# Shaping a Minibinder Against an Archaeal Snf7 Protein

The target was an Snf7 family protein from Nitrososphaerota, a relative of the membrane-remodelling ESCRT-III subunits. Its site spanned several helices and adjoining loops, mixing nonpolar and charged side chains.

Target sequence: MRFAFWKRRKQERKLSMSDVLERLSLIRARLSRRVKEIEVKHRELFEQVVKAHLEKDEEKAAMYAEELAELRKMHRRVAHASLLLEGVIHRIEAVKDLSSASKIIIPLKDVLAAASQEVRGAAPAASDSLVELMDMIEDLSVNVGDVPEAVGMSPQLSEEARKILDEASAIAAQRGRREKP

Starting binder, a 67-residue minibinder with three helices: MSIEELIEEIERQAERAAETGSSEDFRRLVRLIRELEERSRGESGEQRILIRIIALFFFLLAVIANQ

Structure prediction before any mutation:
């Protein structure tokens, strides 16, 4: 007899903070795997460009070089999104409960807006759908409530996204050093 | 459909949109995200914020992975 179904029925409850963090970690892992896949393809295509040049096949070399250029654009966007998500996860983990939600929500709105701008040019098919989601992004700051306008008066909204990116990059570097030994 | 089941469906539709890149699949993804927002109205304000963040990141993942 399997007690797994009984255990699930007893645990049927609303989404917890740890469930949210687990889902965000899964998304980050998928982005990280995608980055690694792109890096592998990049090396393979670069070798093909070199090989085509050695064979003096300019048409084949140009074909592979064009594919490589598209991969480099995608690599930058995916790596950037991965760093943004790591910054978001780190900020959420630092907030023990959401009574201090204002500390994470205003920067999250700016980070998500910056990420949306990064991907708008990359995927025209998603562009109309992204516009439909912009109200959810804007509602994040409205639902926070009592954030003083002086805190939100920073004229450098893109600068806040930059600060989050710098923080995430530093954390990634620390994690890389500690995991190497 | 529970919130957890909607999140799982959003994940599956995000993978589909990433694979096809079609406007229809992205619109389906948005409809699921809107349904999740509707269903989350019974949650605390903080939980609703986190649920929206998950959904928006799945949408961004689908856009990025399509490339």

All structures and binding effects described here were computed, not measured. Each mutant was made from the working design, the best so far, and compared with it. The starting binder could not be placed reliably on the target.

## Helix 3, helix 1 and the tail

With arginine 52 changed to aspartate in helix 3, the binder was predicted to bind much as before. Its placement remained uncertain, so the charge reversal could not be interpreted and was set aside.

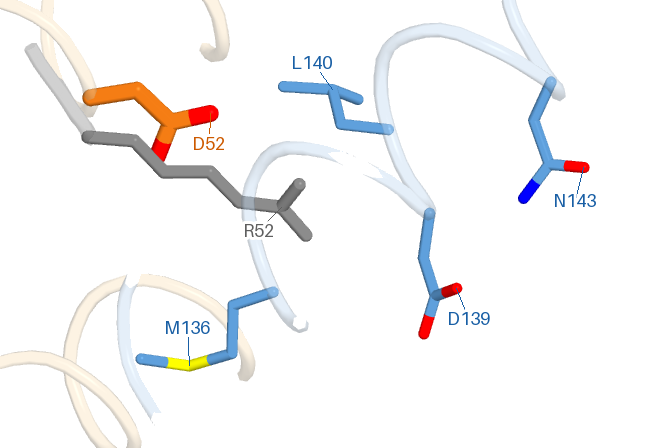
Arginine 52 to aspartate near target Met136, Asp139 and Leu140, with the old side chain gray, the new orange and target residues blue. Here and below, any dashes link polar atoms that lie close in one sampled model; the text follows the consensus of the predictions, so the two can differ.

Changing phenylalanine 58 to tyrosine, also in helix 3, greatly strengthened the predicted association. A defined pose emerged, with Tyr58 against target Ile27 and hydrogen-bonded to target Arg23. The added hydroxyl plausibly helped locate the helix. This became the working design.

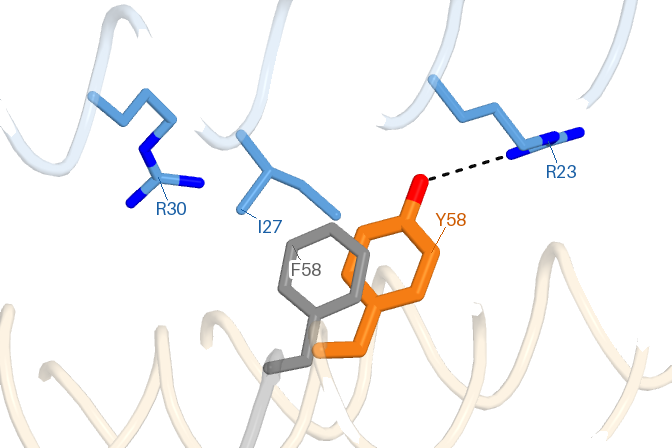
Phenylalanine 58 to tyrosine, with target Arg23, Ile27 and Arg30.

The next mutant combined glutamate 15 to aspartate in helix 1 with asparagine 66 to proline in the tail. Its computed binding was better, and both swaps were kept. Asp15 preserved the salt bridge to target Arg30, while Pro66 met target Met74 where asparagine had found no lasting partner. The pose also shifted, obscuring each swap's contribution.

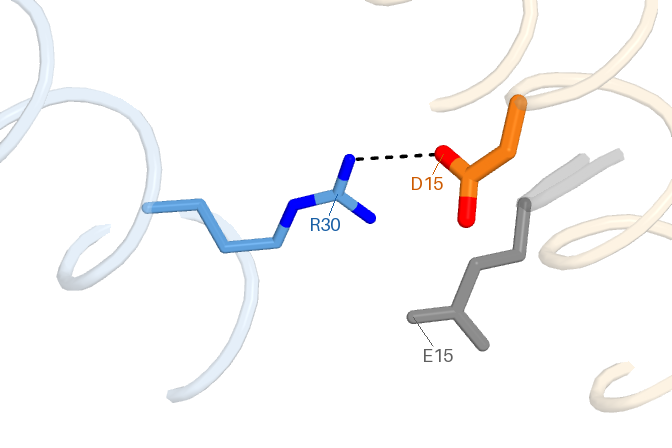
Glutamate 15 to aspartate, with target Arg30.

Glutamine 47 to tryptophan, tyrosine 58 to threonine and proline 66 to aspartate together cut predicted affinity sharply. Trp47, in helix 3, gained packing but gave up a hydrogen bond to the backbone of target Leu15. Thr58 lost target Arg23 and only grazed Ile27, and Asp66 left target Met74. Any of these losses could have mattered.

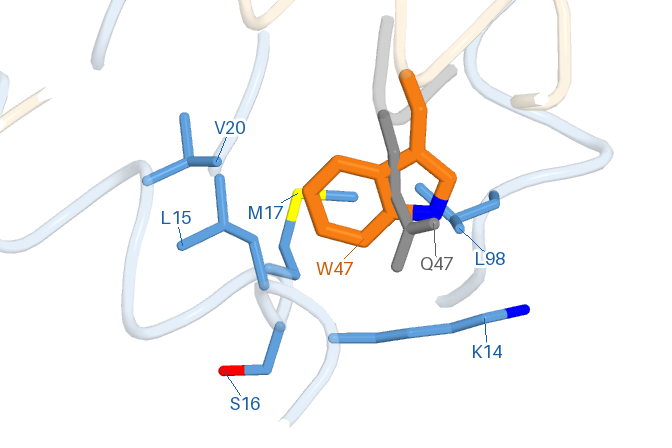
Glutamine 47 to tryptophan, with target Leu15, Ser16, Val20 and Leu98.

With arginine 12 to leucine, isoleucine 64 to methionine and glutamine 67 to tryptophan, the modelled binder held more loosely. Position 12 in helix 1 had no steady contact either way. Met64, late in helix 3, kept target Val78 but lost Glu118. Terminal Trp67 reached target Met74, but helix 2 lost contacts, and the mutant was discarded.

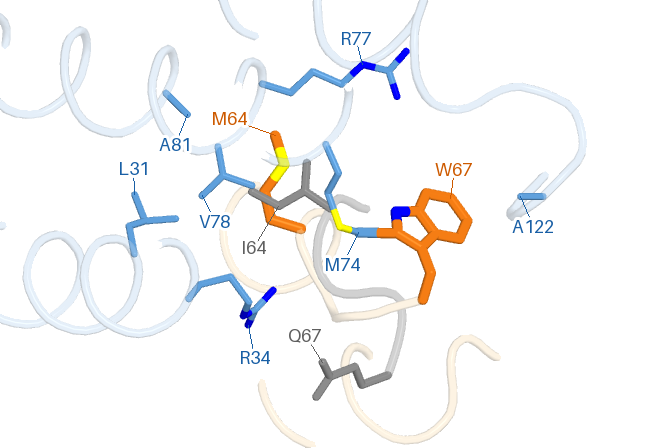
Isoleucine 64 to methionine and glutamine 67 to tryptophan, with target Met74, Arg77 and Val78.

## Along the face of helix 3

Isoleucine 54 to leucine, phenylalanine 59 to leucine and isoleucine 64 to valine jointly strengthened the predicted association and were carried forward. Leu54 retained target Val20, Arg23 and Leu24, and Val64 exchanged target Glu118 for Ala81 while keeping Val78. Leu59 held only target Val119 from phenylalanine's broader patch. Smaller side chains may have let the helix settle, though the contacts did not clearly explain the gain.

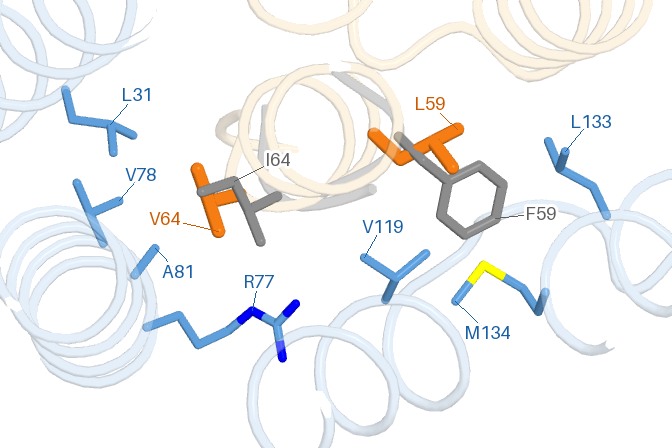
Phenylalanine 59 to leucine and isoleucine 64 to valine, with target Val78, Ala81, Val119 and Leu133.

Another mutant carried glutamate 4 to arginine, glutamine 47 to phenylalanine and leucine 50 to glutamate. Its computed binding was far worse, with no reliable pose. Glu4 in helix 1 had paired with target Arg13, Gln47 with the target's Leu15 backbone, and Leu50 with target Val20. Charge repulsion, a lost hydrogen bond and a carboxylate against nonpolar surface were all possible causes.

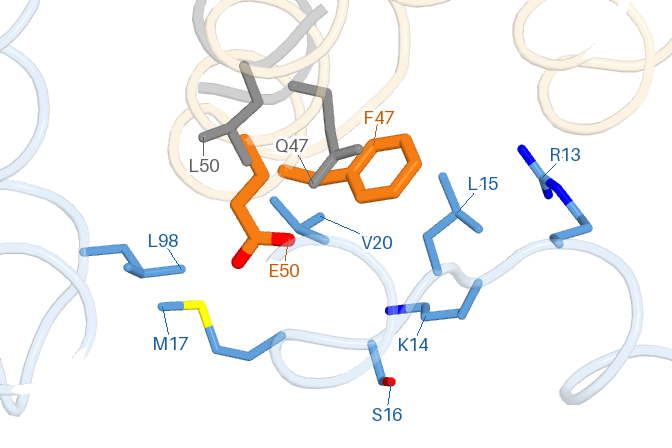
Leucine 50 to glutamate and glutamine 47 to phenylalanine, with target Leu15, Val20 and Leu98.

Serine 23 to phenylalanine, arginine 52 to asparagine and leucine 60 to valine lowered predicted affinity, and the pose moved. Phe23 in helix 2 gained target Ala125 and Ala126, but Asn52 lacked arginine's hydrogen bond to the target's Met136 backbone. Leu60 had nestled among target Ala81, Glu118 and Val119, whereas valine made only glancing contacts. Both shortened side chains probably lacked reach.

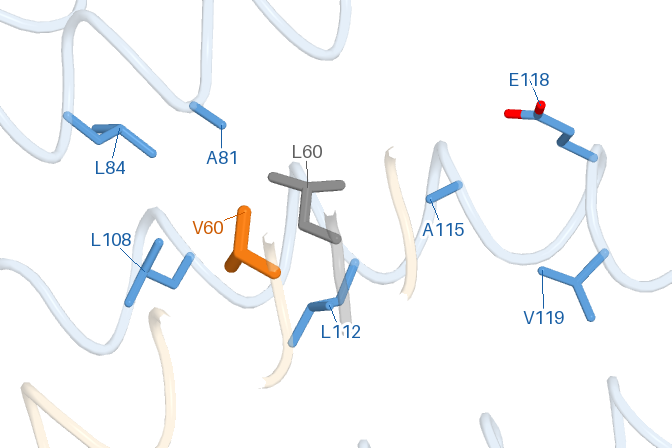
Leucine 60 to valine, with target Ala81, Leu108, Glu118 and Val119.

With leucine 54 changed to tyrosine alone, the binder was expected to bind far more loosely and had no dependable placement. The space bounded by target Val20, Arg23 and Leu24 had accepted isoleucine and leucine, so it was probably too tight for a hydroxyl-bearing ring.

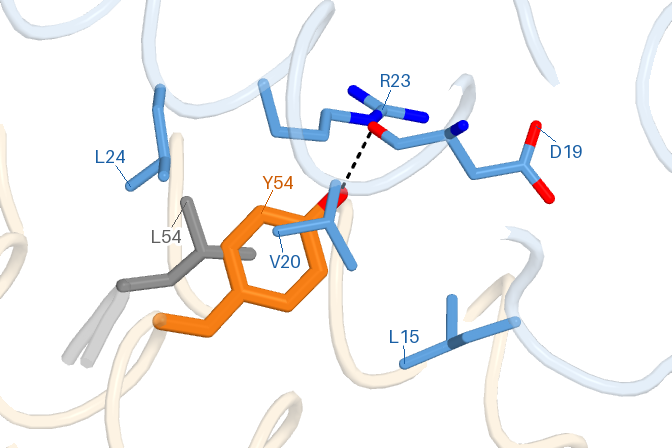
Leucine 54 to tyrosine, with target Val20, Arg23 and Leu24.

Changing only leucine 60 to alanine greatly weakened the predicted association. The methyl group just brushed target Ala81 and Val119, and neighbouring binder Leu61 lost target Ile27. The swap probably left a cavity that leucine had filled.

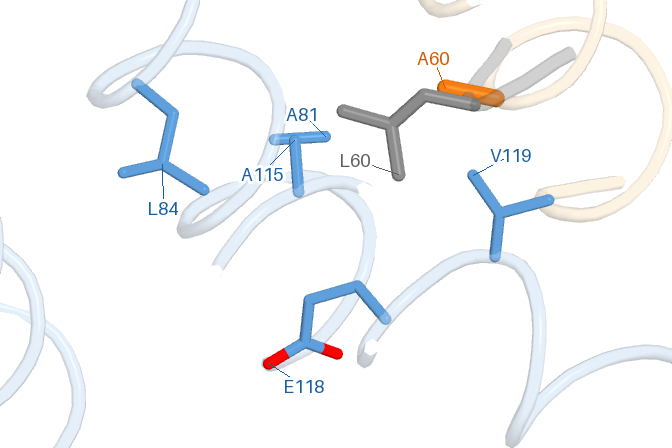
Leucine 60 to alanine, with target Ala81, Glu118 and Val119.

Glutamine 47 to phenylalanine was then assessed alone. Its computed binding was worse. The ring lay against target Leu15 and Val20 but could not replace the amide's hydrogen bond to the backbone. The pose survived, suggesting that the other swaps had contributed to its earlier disappearance.

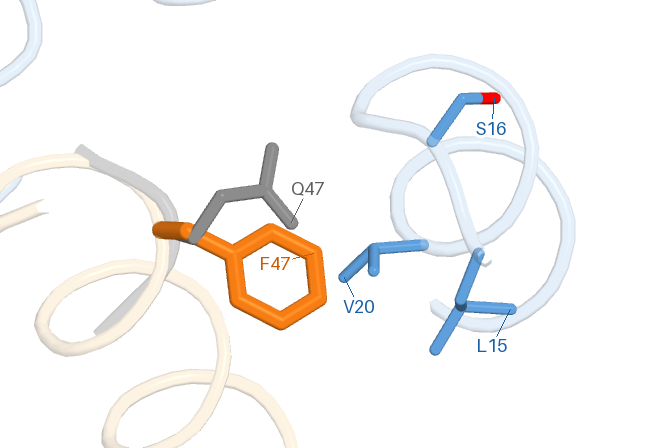
Glutamine 47 to phenylalanine near target Leu15, Ser16 and Val20, with the old binder laid onto the new pose.

Isoleucine 33 to phenylalanine in helix 2, paired with leucine 60 to alanine, reduced predicted affinity severely. Phe33 touched target Leu133 as isoleucine had. In a shifted pose, Ala60 met target Leu85 instead of leucine's partners. Added bulk elsewhere apparently could not compensate for trimming position 60.

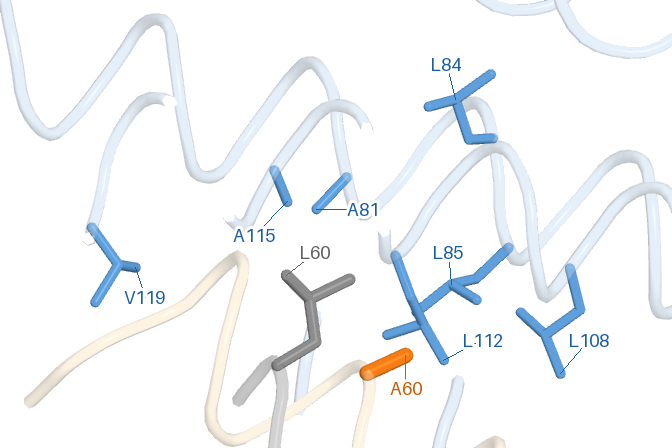
Leucine 60 to alanine, with target Ala81, Leu85 and Val119.

## Around the edges of the site

With glutamate 37 to leucine, arginine 52 to lysine and leucine 61 to phenylalanine, the modelled binder held more tightly and became the working design. Leu37 in helix 2 covered target Leu133 and Met136, a nonpolar patch that glutamate had scarcely reached. Lys52 hydrogen-bonded to the target backbone at Asp139 as well as Met136. Phe61 kept leucine's partners, target Ile27, Arg30 and Leu31. No swap could be credited individually.

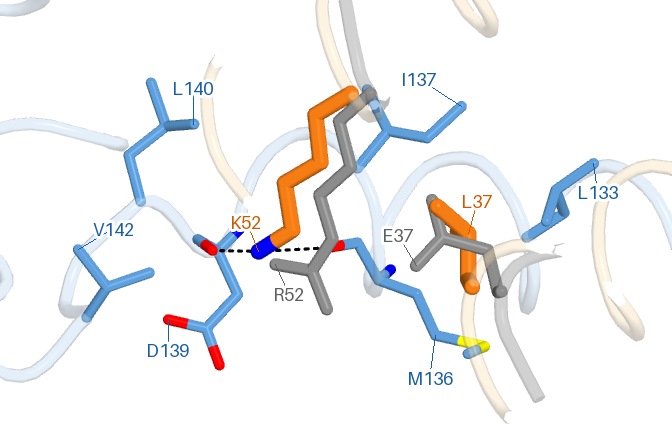
Arginine 52 to lysine and glutamate 37 to leucine, with target Leu133, Met136 and Asp139.

Isoleucine 33 to leucine, glutamine 47 to arginine and alanine 65 to methionine left the predicted association about the same and were not retained. Leu33 still met target Leu133, and Met65, late in helix 3, packed against target Leu31 and Arg34. Unlike the aromatic replacements, Arg47 preserved the hydrogen bond to the target's Leu15 backbone, which may explain why it was tolerated.

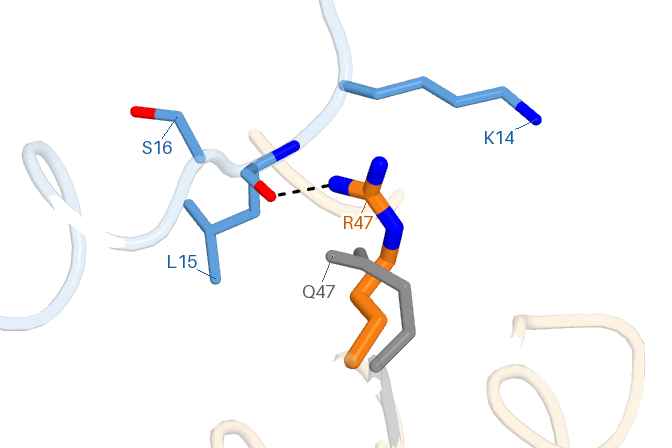
Glutamine 47 to arginine, with target Lys14, Leu15 and Ser16.

Lysine 52 to glutamate, leucine's successor phenylalanine 61 to methionine, and alanine 65 to phenylalanine were combined next. Computed binding was worse. Glu52 found target Ser141 but lost lysine's backbone hydrogen bonds, as a carboxylate cannot donate to carbonyl oxygens. Met61 lost target Leu31, while Phe65 rested on target Arg34.

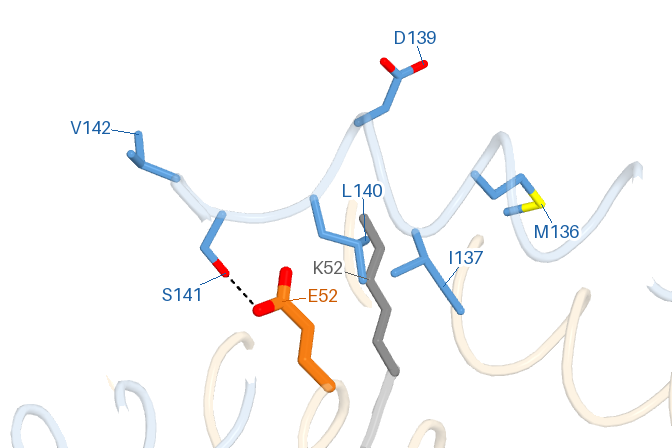
Lysine 52 to glutamate, with target Met136, Asp139, Leu140 and Ser141.

Glutamate 11 to leucine, phenylalanine 26 to tryptophan and tyrosine 58 to leucine caused a large fall in predicted affinity. Leu11 in helix 1 forfeited a salt bridge to target Arg23, and Trp26 in helix 2 left the patch formed by target Ala123, Pro124 and Leu130. Leu58 still touched target Ile27, as tyrosine had. The blame could not be divided.

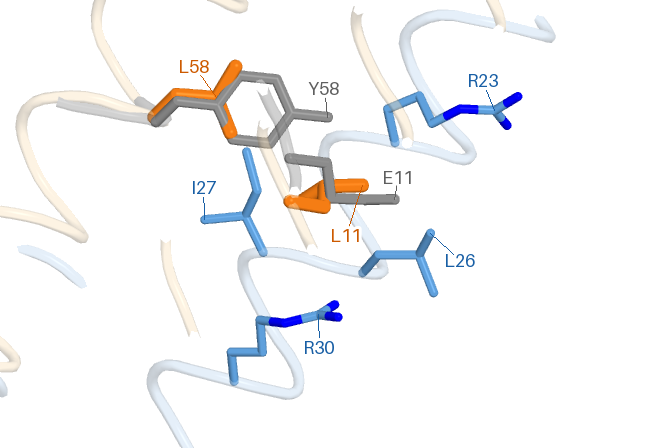
Glutamate 11 to leucine and tyrosine 58 to leucine, with target Arg23, Ile27 and Arg30.

With glutamate 4 to glutamine, leucine 59 to arginine and glutamine 67 to tryptophan, the binder was predicted to bind far more loosely. Gln4 made only faint contacts, and Trp67 lay against target Met74 and Arg77. Arg59 formed a salt bridge with target Glu132 but abandoned Val119, and the pose shifted. The new polar contacts may have come at the cost of nonpolar packing.

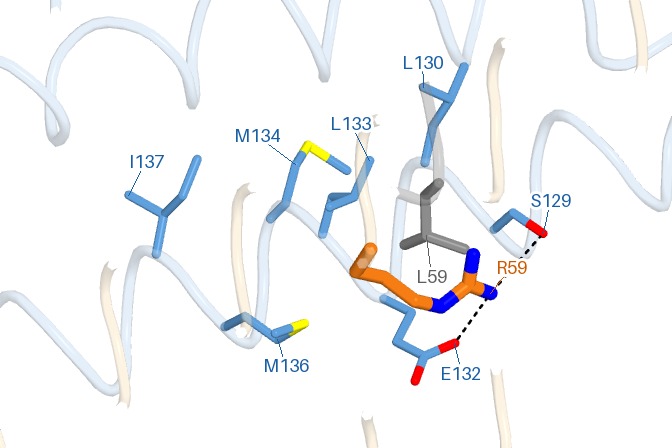
Leucine 59 to arginine, with target Ser129, Glu132, Leu133 and Met136.

## What the target wanted

The best design was the mutant that introduced Leu37, Lys52 and Phe61. It also carried Asp15, Leu54, Tyr58, Leu59, Val64 and Pro66. Its predicted binding far exceeded that of the start, and its interface was modelled with confidence.

Final binder: MSIEELIEEIERQADRAAETGSSEDFRRLVRLIRELLERSRGESGEQRILIKILALFYLLFAVVAPQ

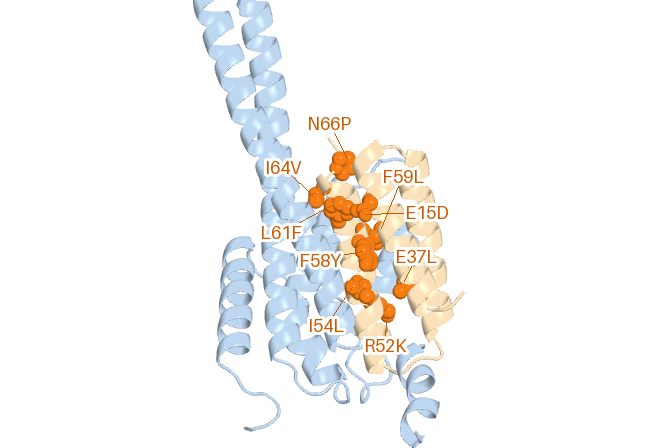
The whole final complex, with the target pale blue, the binder pale orange and side chains that differ from the start as orange spheres.

The predictions favored a nonpolar face on binder helix 3, with leucine at 54 and 60 supported by Leu50, Leu56, Phe57, Leu59, Phe61 and Val64. Tyrosine was preferred at 58, although in the final model it packed against target Ile27 without its early hydrogen bond. Binder Phe26, Val30, Ile33 and Leu37 extended the nonpolar surface from target Ala123 to Met136.

At the edges, the models favored hydrogen-bond donors at binder positions 47 and 52 for the target's backbone, and acidic side chains at 11 and 15 facing target Arg23 and Arg30.

The clearest things to avoid, each tested singly, were tyrosine at 54, alanine at 60 and phenylalanine at 47. Combined swaps also cautioned, less firmly, against charge at 50 or 59, a short or acidic side chain at 52, and removing the acid at 11.